User: The target is orotate phosphoribosyltransferase: MRDRLIRLIYERAFKYSEEPIFRLVSGGLSQYYFNCKTVTLSPEGMYLIGNIIFDMIANLDVKGIGGLTLGADPISNAVAYTSYLKGKPIESFVVRKKAKEHGTMQWIEGNIKQGDSVVVVDDVITTGSSTIKAITRLKEAGIFVKKVIVLVDRQEGGRENILKFLAECGFPAELEAVVLRDDVMQLKR

The starting design is a 93-residue minibinder: HNGGIVTPEEHAEYIRQIREKLEELKRLLAQLKAATDPAEVERLIQQVHQVIDQIMDTVDKFNDEWDQEVFELLYELMRLQKVFYNLRVAHAQ

Where does it sit?

Model: The binder's second helix lies along the target helix carrying Lys133, Thr136, Arg137 and Glu140. Its third helix reaches target Phe165 and Glu168, and the connecting loop meets target Ser26 and Ser129. All structures and binding effects here are a prediction model's plausible guesses, not measurements.

User: Binder Met56 rests against target Thr136 and Arg137. Could M56W weaken the interaction?

Model: Yes, it is predicted to. The variant has no reliable placement, so its contacts are unknown, but a rigid indole may not fit where flexible methionine does.

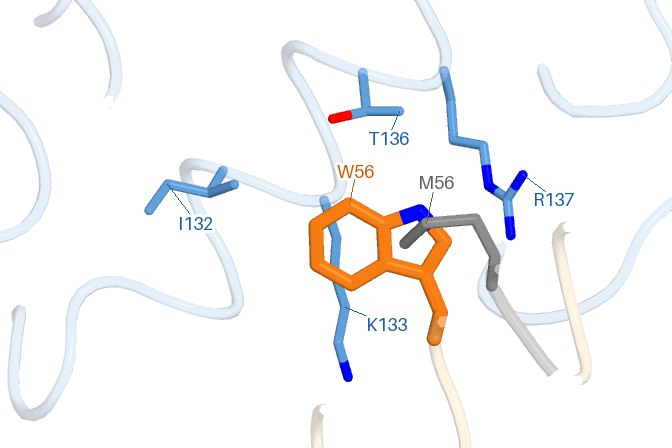
M56W near target Thr136 and Arg137, with the old side chain gray, the new one orange and target residues blue. Dashes in these pictures mark polar contacts in a single prediction; the description keeps to bonds found in a majority of the models.

User: Arg88, in binder helix 3, hydrogen-bonds to the backbone of target Glu140. How would a binder carrying R88A fare?

Model: Likely worse than the running best, which is still the start. No trustworthy complex emerges, but alanine's side chain cannot donate that bond, which may anchor this end of the helix.

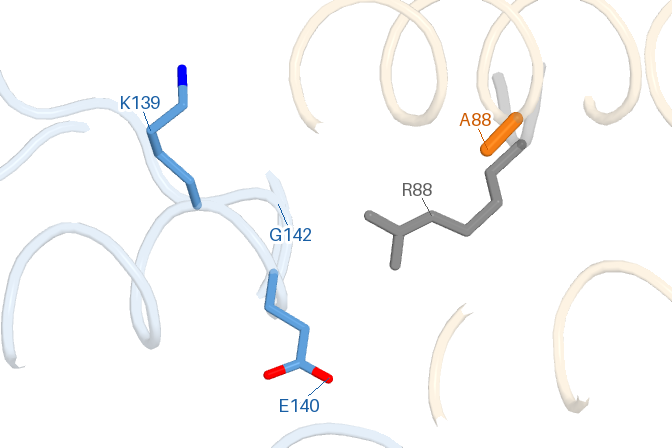
R88A beside target Lys139, Glu140 and Gly142.

User: Binder Phe71 contacts target Ile132 and Asn161. Does F71R make the binder stickier?

Model: No, it is predicted to be less sticky, with its position uncertain. Arginine probably brings charge where target Ile132 favors a nonpolar partner.

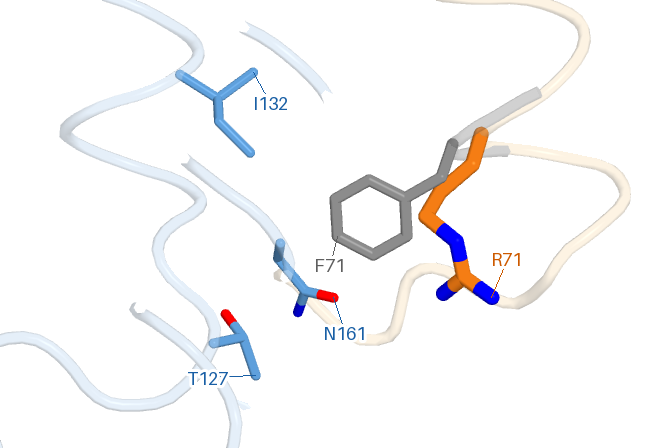
F71R beside target Thr127, Ile132 and Asn161.

User: Binder His49 hydrogen-bonds to target Glu140, and binder Tyr75 lies against target Lys164, Phe165 and Glu168. Should H49W/F71D/Y75Q, which also replaces that phenylalanine, go into affinity maturation?

Model: No, it is expected to undermine binding, and the model cannot place it with confidence. Losing both aromatic rings from helix 3 may hurt, but no single mutation can be blamed.

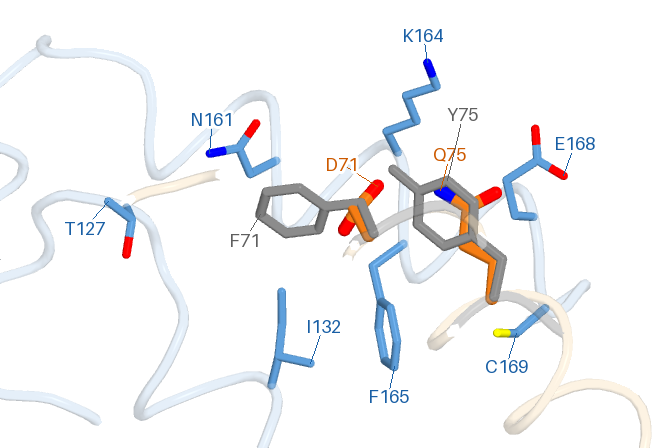
Y75Q and F71D laid onto the earlier design's pose, near target Ile132, Asn161 and Phe165.

User: Binder Asn63, in the loop, grazes target Val25, while binder Tyr85 meets target Gly142 and Phe144. Could changing them along with Tyr75, as N63G/Y75F/Y85F, weaken the interaction?

Model: Yes, weaker binding is predicted, with no dependable pose. The missing hydroxyls or a looser loop could be responsible; this variant doesn't separate them.

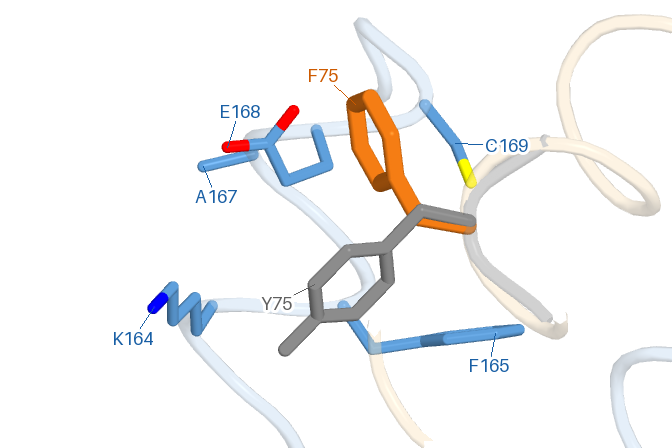
Y75F laid onto the earlier design's pose, near target Lys164, Phe165 and Glu168.

User: How would Y75L alone fare, replacing the binder's ring against target Lys164, Phe165 and Glu168?

Model: Likely worse than the running best. Its docking is unresolved, but leucine is hydrophobic too, so tyrosine's shape, reach or hydroxyl may matter here.

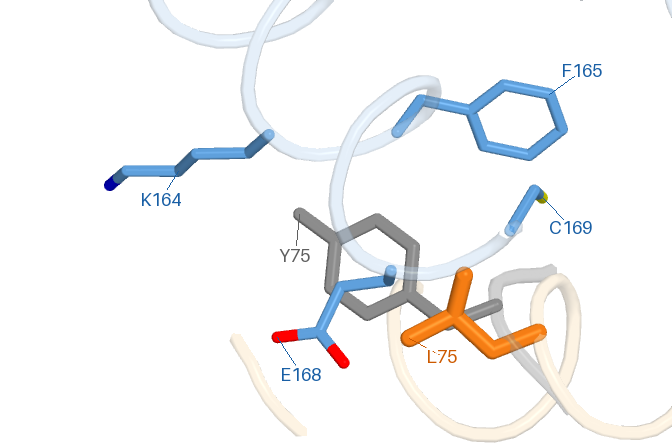
Y75L beside target Lys164, Phe165 and Glu168.

User: Asp53, in binder helix 2, forms a salt bridge with target Arg137 but sits near the negative target Glu140. Does D53W make the binder stickier?

Model: Yes, it is predicted to be stickier and becomes the running best. Trp53 lies against target Gly103, Thr104, Trp107 and Glu140, hydrogen-bonding to that glutamate. Binder His49 and Met56 reach target Thr104 and Trp107 respectively, and binder Asp60 pairs with target Arg137. Broader packing and relief from charge repulsion probably both help.

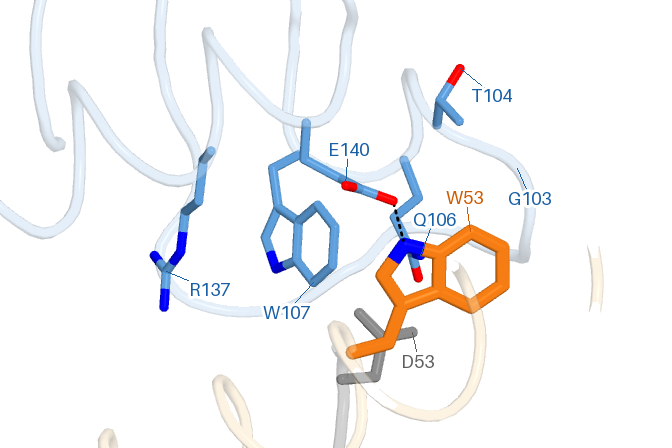
D53W among target Thr104, Trp107, Arg137 and Glu140.

User: Next door, binder Ile52 leans on target Glu140. Should I52R go into affinity maturation?

Model: No, predicted binding is far worse, and no convincing pose remains. Although arginine could pair with glutamate, this spot may need a compact nonpolar side chain.

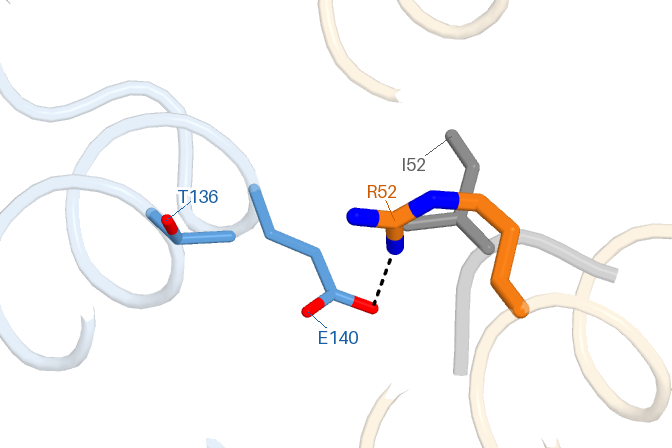
I52R beside target Thr136 and Glu140.

User: In the running best, Leu74 of helix 3 only brushes target Ile132, Thr136 and Phe165. Could L74M weaken the interaction?

Model: Unlikely; it is predicted to strengthen it greatly, and joins D53W in the running best. Met74 settles against target Ile132 and Thr136, while binder Tyr75 gains a hydrogen bond to the backbone of target Asn161. The longer, unbranched side chain seems to reach surface that leucine fits less well.

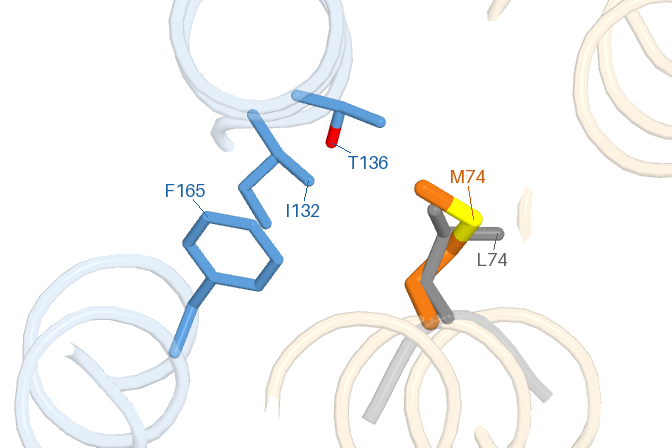
L74M beside target Ile132, Thr136 and Phe165.

User: Binder Lys82 touches target Gly170. How would W53D/M74L/K82N fare, changing it while undoing both accepted mutations?

Model: Likely worse than the running best. Asn82 hydrogen-bonds to target Lys139 and the backbone of target Cys169, and Leu74 meets target Phe165. Asp53 regains its salt bridge but also its like-charged neighbor. The new bonds apparently don't make up for the lost packing, though the effects are entangled.

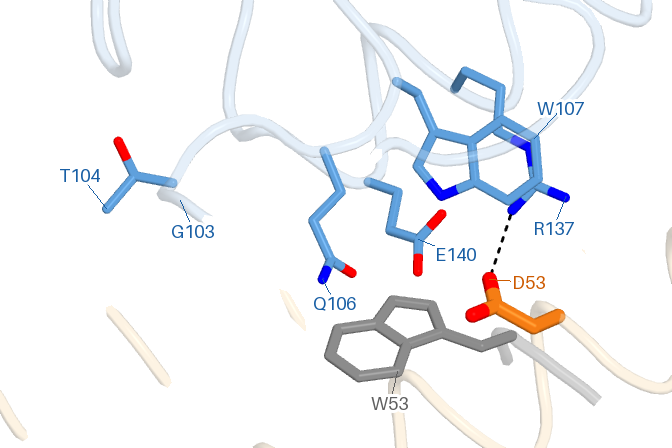
W53D, from the triple variant, near target Trp107, Arg137 and Glu140.

User: Does W53D alone, removing the binder's ring from target Thr104 and Trp107, make it stickier?

Model: No, it is predicted to be far less sticky. Asp53 again bridges to target Arg137 close to target Glu140, and binder His49 and Met56 lose their contacts with target Thr104 and Trp107. In this background, the salt bridge seems a poor substitute for the ring, so Trp53 stays.

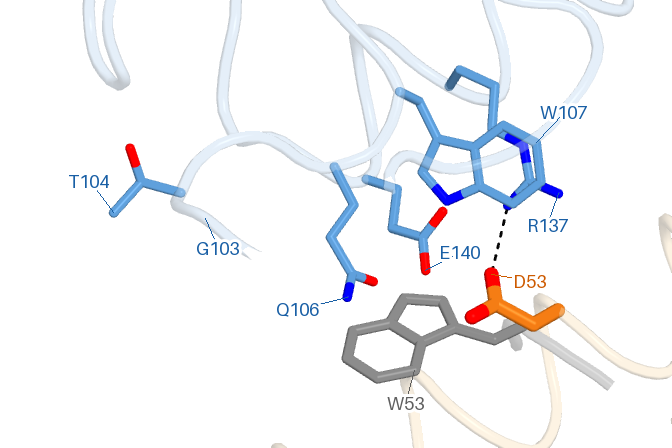
W53D near target Thr104, Trp107, Arg137 and Glu140.

User: Met78, in binder helix 3, contacts target Lys139, Phe165, Glu168 and Cys169. Should M78A go into affinity maturation?

Model: Yes, it is expected to boost binding, and the running best becomes D53W/L74M/M78A. Alanine keeps those partners except Lys139, and binder Glu65 regains contact with target Ser26. A small side chain may let the helix seat more comfortably, though the contacts alone don't show why.

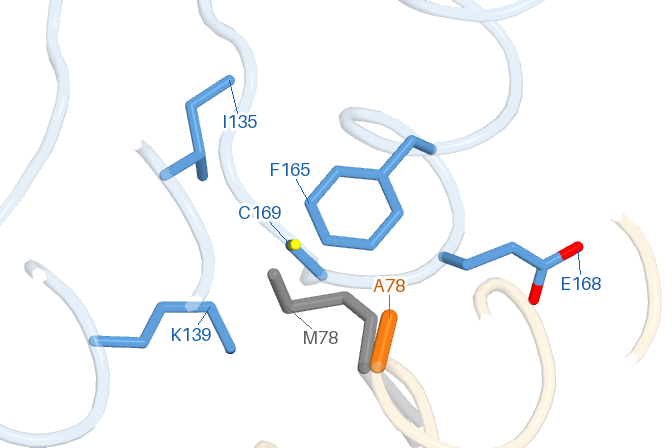
M78A among target Lys139, Phe165, Glu168 and Cys169.

User: Binder Tyr85 now rests on target Phe144. Could Y85N weaken the interaction?

Model: Unlikely; predicted binding stays similar, and the mutation isn't kept. Asn85 has no lasting target contact. In the loop, binder Glu65 gains hydrogen bonds to the backbone of target Val25 and Ser26, while binder Asn63 loses its backbone bond to target Lys133. Either the ring contributes little or the loop compensates.

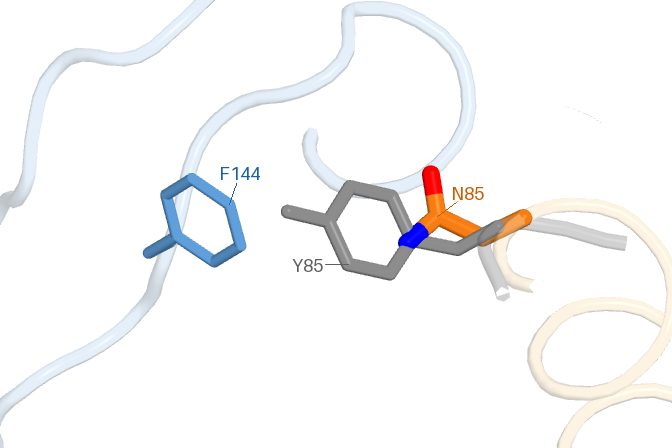
Y85N beside target Phe144.

User: Binder Glu65 touches target Ser26, binder Gln81 contacts target Lys139 and hydrogen-bonds to target Glu140, and binder Trp53 still covers the patch around target Trp107. How would W53D/E65N/Q81L fare?

Model: Likely better than the running best, which it replaces, so all three mutations carry forward. Asn65 hydrogen-bonds to the backbone of target Ser26, and Leu81 nestles against target Thr136, Lys139 and Glu140. Asp53 touches target Trp107 and pairs with target Arg137, still near Glu140, while binder Asp60 switches back to target Lys133.

Since W53D alone is strongly disfavored in the earlier background, the loop bond and leucine's packing on the carbon portions of those polar residues may outweigh its cost. Neither is isolated, however.

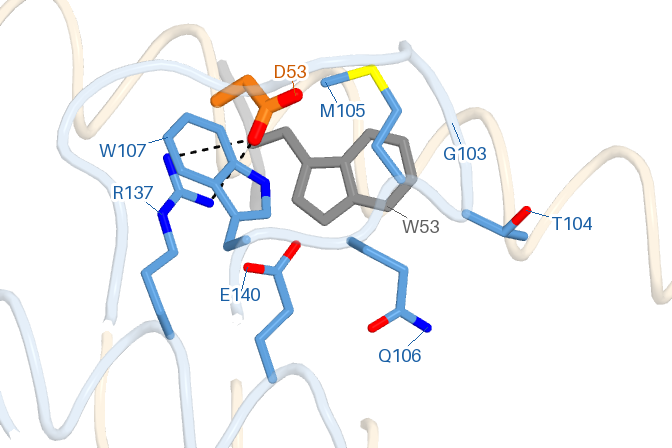
W53D, from W53D/E65N/Q81L, near target Trp107, Arg137 and Glu140.

User: Does N65T, replacing the binder asparagine bonded to target Ser26, make it stickier?

Model: No, it is modelled as about equally sticky, so Asn65 stays. Threonine touches target Ser26 without the hydrogen bond. Binder Asp64 trades its side-chain bond to target Ser129 for backbone bonds to target Thr127 and Ser129, suggesting an adaptable loop.

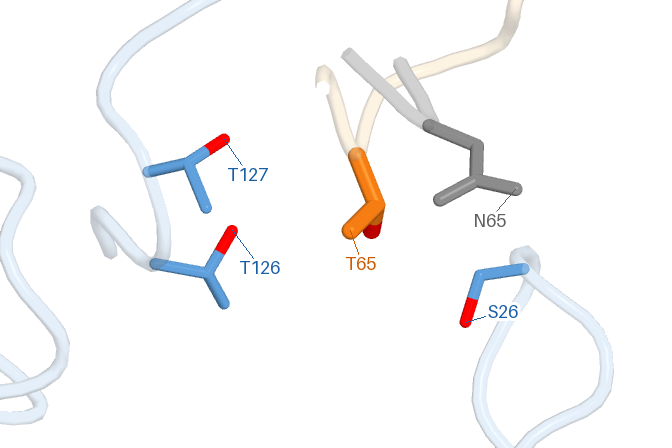
N65T beside target Ser26, Thr126 and Thr127.

User: Binder Asn63 now skims target Val25 and Ser26. Should N63Q go into affinity maturation?

Model: It's optional; predicted binding is essentially unaffected, and the running best stands. Gln63 only grazes target Val25, Ser129 and Lys133. Binder Asp64 gains contact with target Val25 but loses packing on target Ser129 and its salt bridge to target Lys133, changes that may roughly cancel.

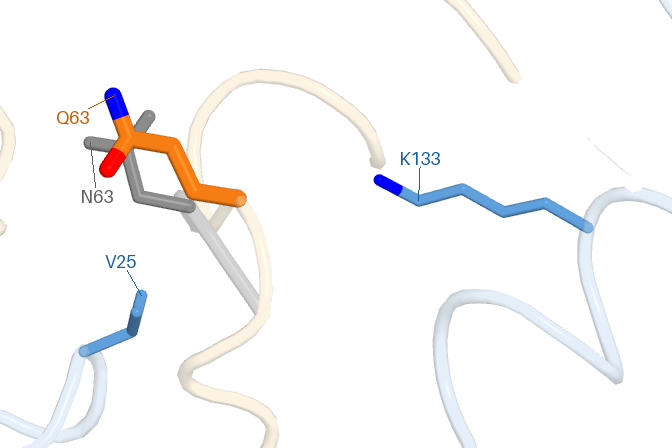
N63Q near target Val25 and Lys133.

User: Binder Ala78 sits against target Phe165, Glu168 and Cys169. Could A78G weaken the interaction?

Model: Unlikely; it is expected to stay similar, and alanine is retained. Glycine hardly reaches those residues, which fits the idea that this position has little need for bulk.

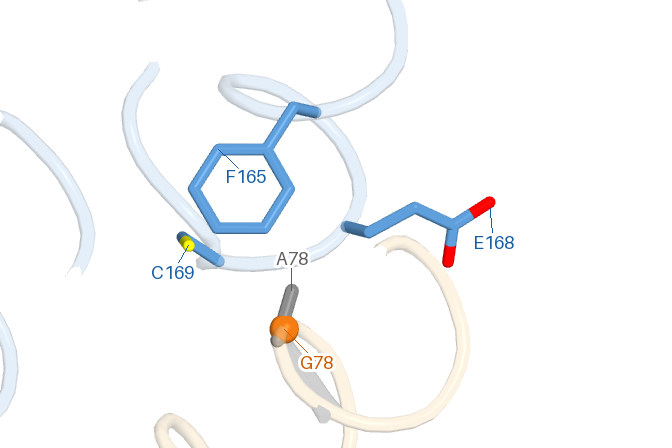
A78G beside target Phe165, Glu168 and Cys169.

User: Glu42, in binder helix 2, makes no consistent target contact. How would E42D fare?

Model: Likely on par with the running best, so it isn't adopted. Aspartate keeps the charge and also stays clear of the target, which probably explains the indifference.

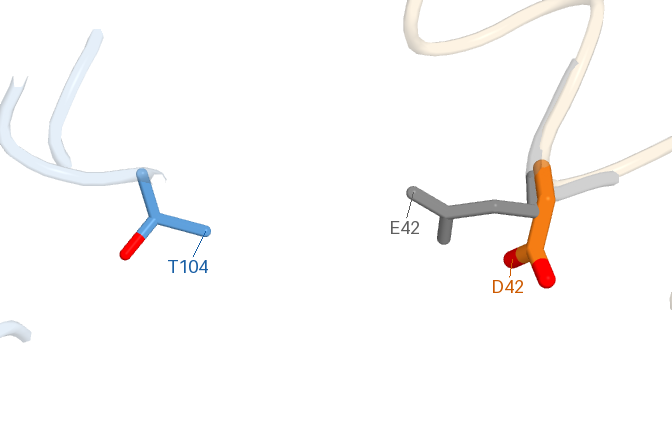
E42D with target Thr104.

User: Which design comes out best overall?

Model: The start plus E65N/L74M/M78A/Q81L. It is predicted to bind far better than the start, with a confidently modelled interface.

Its sequence is: HNGGIVTPEEHAEYIRQIREKLEELKRLLAQLKAATDPAEVERLIQQVHQVIDQIMDTVDKFNDNWDQEVFELMYELARLLKVFYNLRVAHAQ

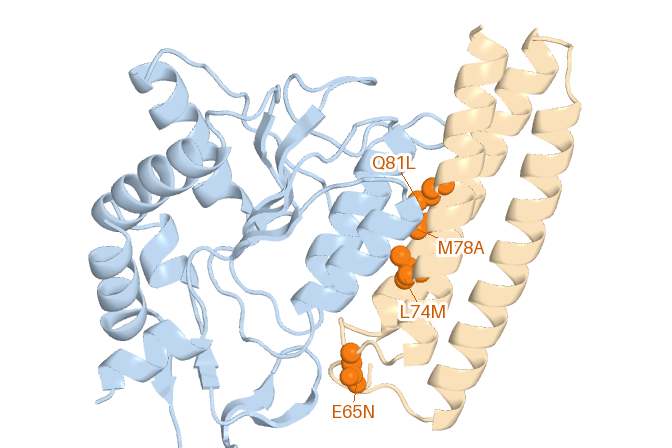
The whole final complex, with the target pale blue, the binder pale orange and side chains that differ from the start as orange spheres.

User: What does this target want from a binder?

Model: The predictions favor well-fitted nonpolar packing around target Ile132, Thr136 and Phe165. On binder helix 3, that means aromatic Phe71 and Tyr75, a small residue at 78, and flexible Met74, which lies against target Phe165 in the final model. Binder Leu81 and Asn65 are supported only as part of a combination. On helix 2, Ile52 and Met56 are preferred to the replacements tried.

Polar contacts surround this core. Binder Arg88 bonds to the backbone of target Glu140 and appears worth keeping, while binder Asp60 and Asp64 pair with target Lys133, though neither is varied. At binder position 53, tryptophan wins the direct comparisons, yet the best design carries aspartate, so the accompanying mutations matter.

The predictions disfavor arginine at binder positions 52 and 71, tryptophan at 56, leucine at 75 and alanine at 88. Positions 42, 63, 65 and 85 look more forgiving, at least of the single mutations tried there.